# Side-chain swaps in a minibinder against an Akkermansia SprT-like protein

The starting design was an 85-residue minibinder that laid its fourth strand alongside an edge strand of an SprT-like domain-containing protein from Akkermansia.

Target: MSNLDTFKTYLTNNQNDEAINFLNNTYFQGDKTYQLKVKDFGGDHAHAKTGGTESSPCITFKPAYLRRILTSPTNEEEVFAKCISTLRHERMHVTQLIKGEFRTKTPDELEFMAYSEELLPDSALPALSDAMWEAAWKKADDHYGKLTIPSQAYQDRKALIDQLRANK

Starting design: MKTRKEYQELLDKPKETKEEAKEVLKEVLKYVIEDYKEKGQEYDFEKDVKIIEEDDGVYAELNKKERSFYKEGNLYYFEINLFND

Folding the sequences together gives this model.
């Protein structure tokens, strides 16, 4: 049974916690530096969030977002890959939180790095569709454009994602 | 105005009341706005900061980043959340 089918089976059985833990175990080596939760929270447009403390990070997905694959019969692979990419995005926020960057960096600095992380090649992860890759690039580019004096590290990451885009 | 280290220490100490936590968040958000201004990103406290009181805590949001003191037992603990749209 494929990983996509296993994930869907958990969701069909109303096992949201098992479904998100399955993704973490399968694609992110069962990383335990953060807790994973599936529950509603404020913010009408938010799909997921990263929070907690620097010593106890937590990633939370909205149930409707995690379960979207169940109502996407014609693009299940695309929705599956994007769900995993969202977890990849939030894992960058965990790194930032542990390093104290939630306290010291602007939202645009944080989101630029997190969206750019979704764009990096990783053969262990399902590939984003071209449309979803481009949407993530545009989000990263928008955040980068708001940085008045980007550090060399941000400039290097921007050059990388632009080269990746040009090579697609 | 306090130093960055003094604000970090202020946030790291649990608060005894929601009112104390709310006043700390207001003070910290004003400092955060000045810090962002030095990085060239301009915000206005009255226009851009949204503060909400709930039974379980007090929450202050600025540009999808939420600084809060949530109630656990009899004390209020600091947390930052970043929302992904």
């Amino acid at each position: 049974m494929s990983n996509l089918d296993t994930f869907k089976t958990y969701l069909t059985n109303n096992q949201n916690d098992e479904a998100i833990n399955f993704l973490n175990n399968t694609y992110f080596q069962g990383d335990k530096t953060y807790q994973l939760k599936v529950k509603d929270f404020g913010g009408d447009h938010a799909h997921a969030k990263t929070g907690g403390t620097e010593s106890s990070p937590c990633i939370t997905f909205k149930p409707a977002y995690l379960r979207r694959i169940l109502t996407s019969p014609t693009n299940e692979e695309e929705v599956f890959a994007k769900c995993i990419s969202t977890l990849r995005h939030e894992r960058m926020h965990v790194t930032q939180l542990i390093k104290g960057e939630f306290r010291t960096k602007t939202p645009d600095e944080l989101e630029f790095m997190a969206y750019s992380e979704e764009l990096l090649p990783d053969s262990a992860l399902p590939a984003l569709s071209d449309a979803m890759w481009e949407a993530a690039w545009k989000k990263a580019d928008d955040h980068y454009g708001k940085l008045t004096i980007p550090s060399q590290a941000y400039q290097d990451r921007k050059a990388l994602i632009d080269q990746l885009r040009a090579n697609k | 105005m306090k130093t960055r280290k003094e604000y970090q220490e202020l946030l790291d100490k649990p608060k005894e009341t929601k009112e104390e936590a709310k006043e700390v968040l207001k003070e910290v958000l004003k400092y955060v706005i000045e810090d962002y201004k030095e990085k060239g990103q301009e915000y206005d406290f009255e226009k851009d900061v949204k503060i909400i009181e709930e039974d379980d805590g007090v929450y202050a949001e600025l540009n999808k980043k939420e600084r809060s003191f949530y109630k656990e037992g009899n004390l209020y603990y600091f947390e930052i959340n970043l929302f992904n749209d």

Binder L82 paired with the backbone of target T50 and nestled against target H93, F102 and L110. The binder's tail reached target H45–A48, while its first two helices and third strand gathered around target F102–E109. All structures and binding outcomes here were computed, not measured.

## 1. R4M and G40A

Binder R4, in the first helix, grazed target R103 and T104, and loop residue G40 grazed target T148. The design was expected to be a weaker binder than the start, which remained the baseline. A40 packed on T148, but M4 made no steady contact. Two nearby binder contacts went, Y36 with target P107 and Q41's hydrogen bond to target T106, perhaps because the methyl shifted the loop.

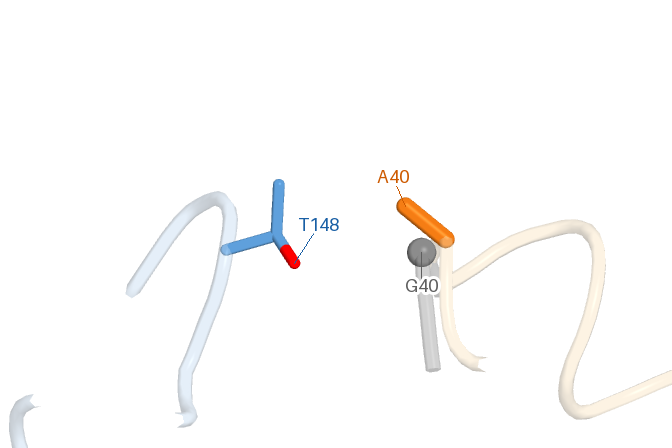
G40A beside target T148, with old side chains gray, new ones orange and target residues blue, as in every close-up. Throughout, dashed lines are the polar contacts of just the one model drawn; the text follows the consensus of the predictions, so the two can differ.

## 2. K39L, F78Y and E79K

In the second helix, binder K39 bonded to target T104's backbone and salt-bridged target E109. On the fourth strand, F78 lay against target R103 and E79 bonded to target G52. A much weaker binder was expected, and the swaps were dropped. No reliable pose emerged. Leucine cannot make either of K39's polar interactions, though any of the swaps could have contributed.

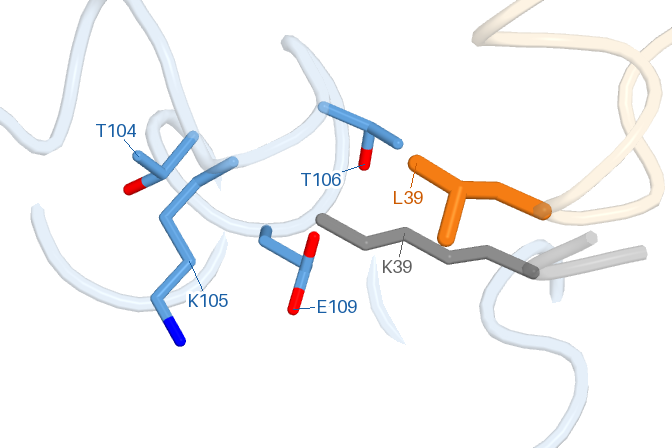
K39L with target T104, K105, T106 and E109.

## 3. K39L and L82F

This design paired the swap at binder K39, partner of target E109, with one at L82, against target H93, F102 and L110. It too was expected to bind much more weakly, leaving the baseline unchanged. The complex could not be placed confidently. K39L was again a suspect, and phenylalanine may also have crowded the leucine's pocket.

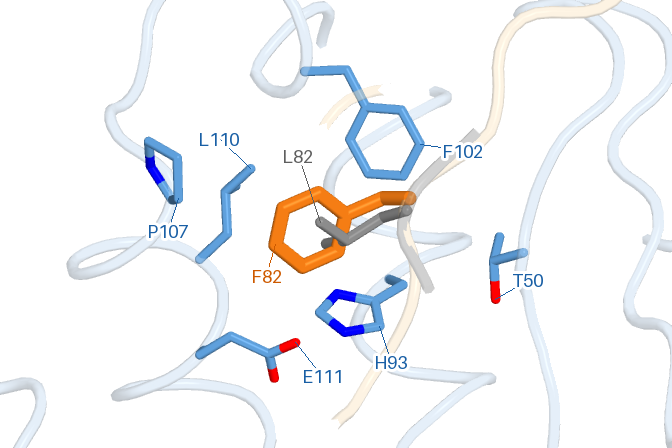
L82F among target T50, H93, F102, P107, L110 and E111.

## 4. N81E, L82I and D85E

Binder N81 rested on target K49 and G51, L82 occupied its pocket, and terminal D85 met target H45 and H47. The prediction was a far weaker binder, so nothing was kept. Yet E81 salt-bridged K49, I82 added target E111, and E85 added target A46. Binder K39 lost its salt bridge, and isoleucine's branching near the backbone may have fitted poorly despite the extra contact.

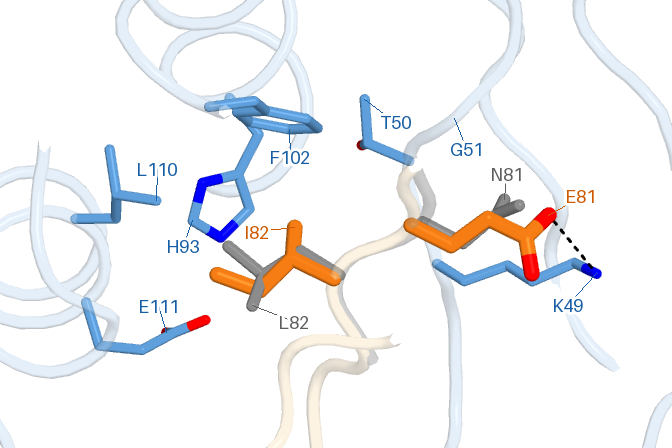
L82I and N81E near target K49, T50, H93, F102 and L110.

## 5. Q8N and E61R

Binder Q8, in the first helix, brushed target R103 and T104; E61, on the second strand, had no lasting contact. This design was expected to be a much stronger binder and became the baseline. N8 only brushed R103, and R61 only target G42 and G43. Binder R4 settled on T104, and I80 replaced E79 in bonding to target G52. These modest changes hardly explained the gain, although a positive charge may have suited nearby target D44.

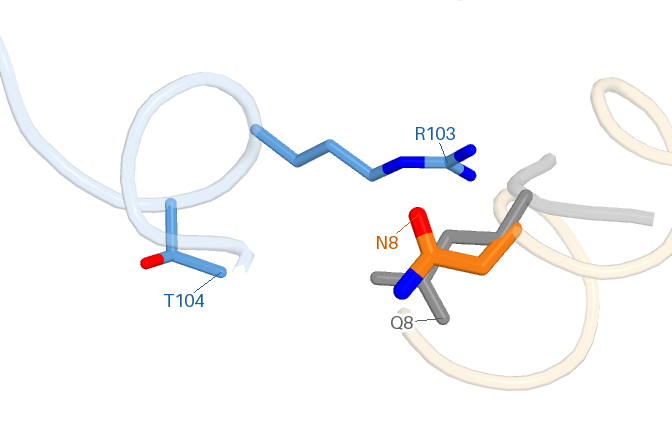
Q8N beside target R103 and T104.

## 6. R4F, F83I and D85P

Binder R4 now packed on target T104, F83 covered target F41, A46 and K49, and D85 bonded to target A46 and H47. Expected binding fell sharply, and the baseline stood. F4 added target R103, but I83 retained only K49, and P85, lacking a backbone NH, made only glancing contacts. Losing both the aromatic ring and those bonds probably loosened the tail.

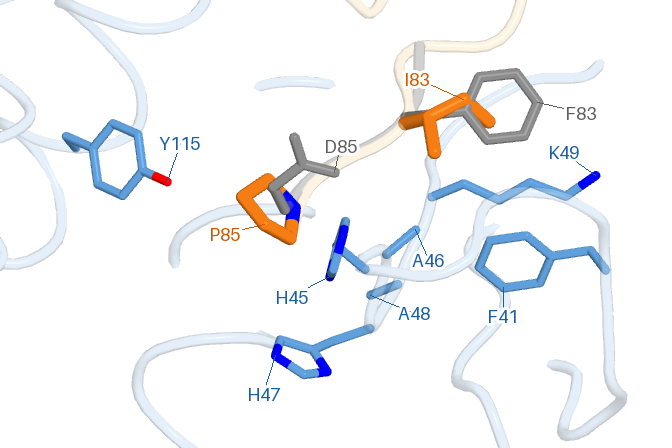
F83I and D85P with target F41, H45–K49 and Y115.

## 7. K65R and L82I

From the third strand, binder K65 bonded to the backbones of target F102 and K105 and packed on P107; L82 sat beside the same F102. The design was set aside as an expected much weaker binder. R65 added a bond to target T106, and I82 again reached target E111. The contacts did not explain the loss, but L82I had now accompanied two large drops.

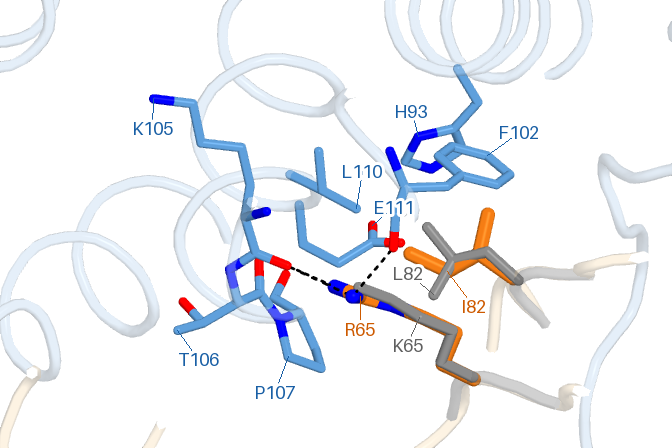
L82I and K65R with target H93, F102, K105–P107, L110 and E111.

## 8. D12P, Q41E and F78N

Binder D12, in the first helix, salt-bridged target R103, on which F78 also packed. Loop residue Q41 bonded to target T106 and D108. A far weaker binder was predicted, and none of the swaps survived. With no trustworthy pose, chemistry offered only guesses: proline disrupts helices, glutamate could repel D108, and R103 stood to lose both partners.

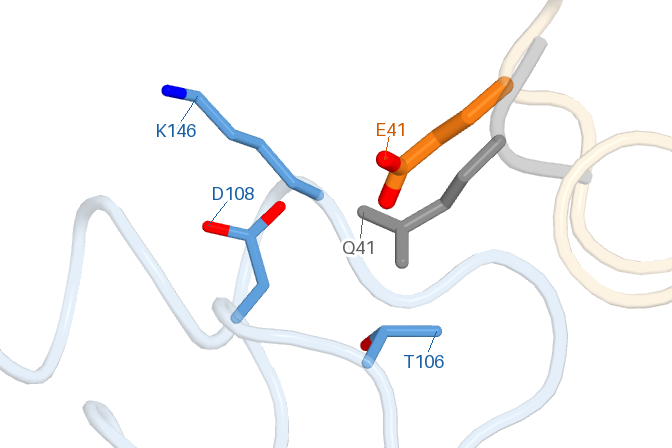
Q41E, laid onto the baseline's pose, with target T106, D108 and K146.

## 9. R4F and E79S

Binder R4 leaned on target T104, and E79 on target G52. This pair was expected to give a weaker binder and was not retained. F4 spread across target R103 and T104, while S79 still touched G52. No contact loss explained the outcome, though an aromatic ring may have been a poor match for that polar surface.

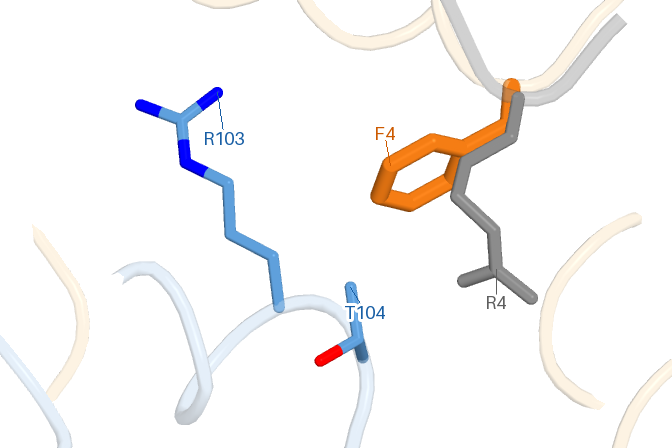
R4F against target R103 and T104.

## 10. R4K, Y36W and R61N

Binder R4 touched target T104, Y36 in the second helix covered target T106 and P107, and R61 skimmed target G42 and G43. The baseline held, as the design was expected to bind more weakly. K4 and W36 kept their partners, but N61 had none, and binder Q41 lost its bond to T106. The bulkier ring or the missing charge at 61 could have been responsible.

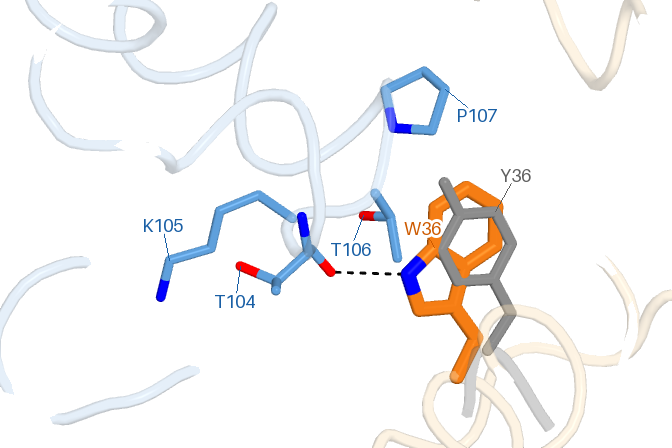
Y36W beside target T104–P107.

## 11. I80M, N84G and D85E

Binder I80 packed on target F102 and R103. N84 paired with the backbones of target H47 and A48 and bonded to E90 and Y115, while D85 held target H45–H47. An expected stronger binder resulted, and it became the baseline. M80 kept its predecessor's contacts and G84 retained only the A48 pairing, but E85 now bonded to target Y115 and H143. Binder R61 also salt-bridged target D44. Glycine's flexibility may have let the tail turn, since D85E had not reached those partners in design 4.

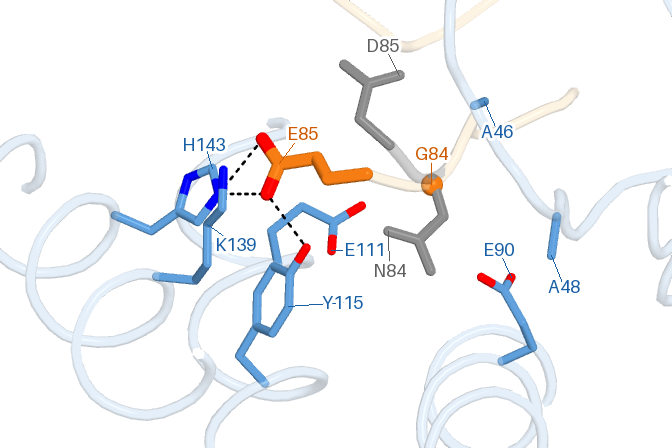
N84G and D85E with target A46, A48, E90, Y115 and H143.

## 12. Y36M and N81D

Binder Y36 covered target T106 and P107, while N81 bonded to target K49 and packed on K49 and G51. The design was expected to be a much weaker binder and was discarded. D81 salt-bridged K49 but lost its packing, and M36 made no steady contact. Binder G40, Q41 and R61 also lost interactions, suggesting that the ring had helped seat the binder.

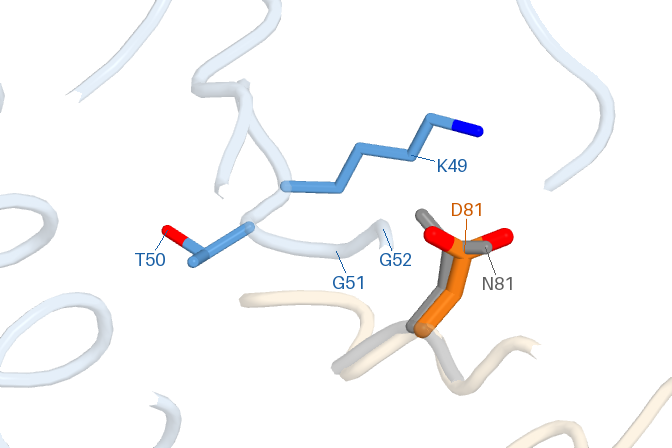
N81D beside target K49–G52.

## 13. D12S and L82Y

Binder D12 paired with target R103, and L82 lay against target H93, F102 and L110. Predicted binding was far weaker, so the baseline stayed. No convincing pose was found. Serine could not supply the salt bridge, and tyrosine, like phenylalanine, may have been too large for the pocket.

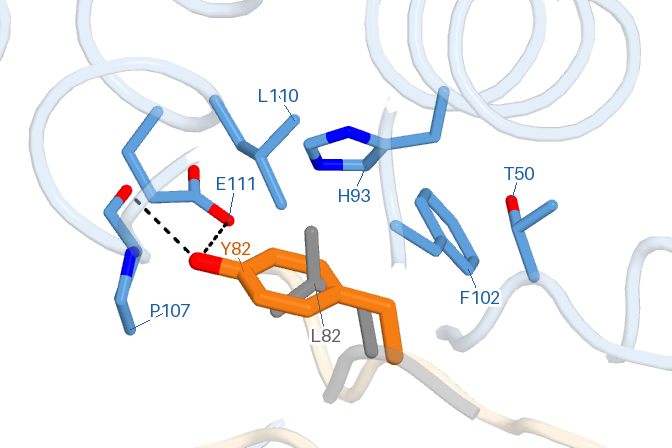
L82Y among target T50, H93, F102, P107, L110 and E111.

## 14. N63L, K65R and F78V

Binder loop residue N63 and nearby K65 both touched target P107, and F78 lay on target R103. These swaps, expected to make a much weaker binder, were left behind. L63 kept P107, while R65 kept its backbone bonds but shifted its packing to target F102. V78 left R103 and merely grazed target T53. Losing the ring against that arginine plausibly outweighed new contacts elsewhere.

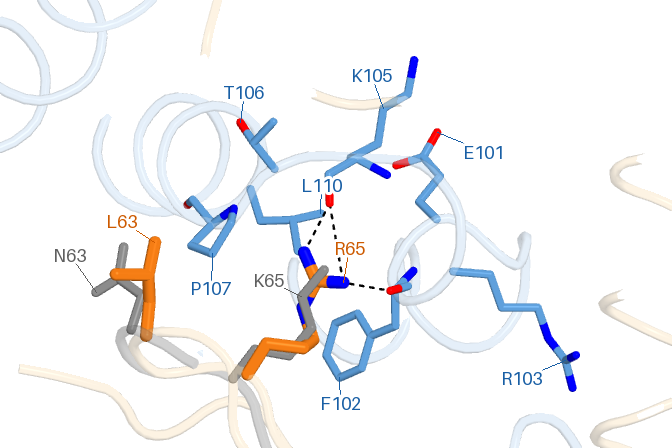
K65R and N63L with target E101–R103, K105–P107 and L110.

## 15. N63D and K64N

Binder N63 packed on target P107, and its loop neighbor K64 had no steady partner. This design was expected to be a stronger binder and took over as the baseline. D63 kept P107 despite approaching the like charge of target D108, and N64 bonded to target E111. That bond may have outweighed the repulsion, though neither swap was tested alone.

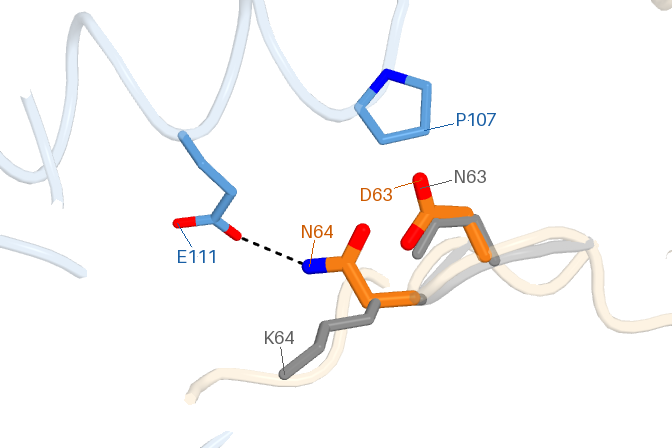
N63D and K64N with target P107 and E111.

## What this target wants

Design 15 was the best overall, expected to be a much stronger binder than the start, with a confidently modelled interface. It carried Q8N, E61R, N63D, K64N, I80M, N84G and D85E.

Final design: MKTRKEYNELLDKPKETKEEAKEVLKEVLKYVIEDYKEKGQEYDFEKDVKIIEEDDGVYARLDNKERSFYKEGNLYYFEMNLFGE

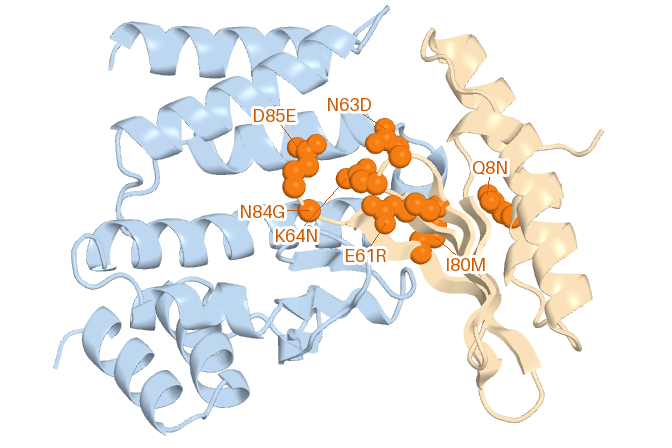
The final complex, with the target pale blue, the binder pale orange and side chains differing from the start as orange spheres.

The predictions favored a binder strand pairing with target A48, T50 and G52, with leucine at 82 against target H93, F102 and L110, and methionine fitting at 80. They favored aromatic rings at binder 36, 78 and 83, covering target P107, R103 and F41 respectively.

Around that core, the favored binder residues were D12 for target R103, K39 for E109, R61 for D44, Q41 for T106 and D108, N64 for E111, and K65 for the backbones of F102 and K105. A glycine–glutamate tail reached target Y115 and H143.

Because swaps always came in groups, the cautions are inferences. The predictions argued against isoleucine or aromatics at binder 82, removing those rings, neutralizing D12 or K39, and arginine at 65. Acids at binder 81 gained a salt bridge only in designs expected to bind much more weakly, so an added contact alone was a poor guide.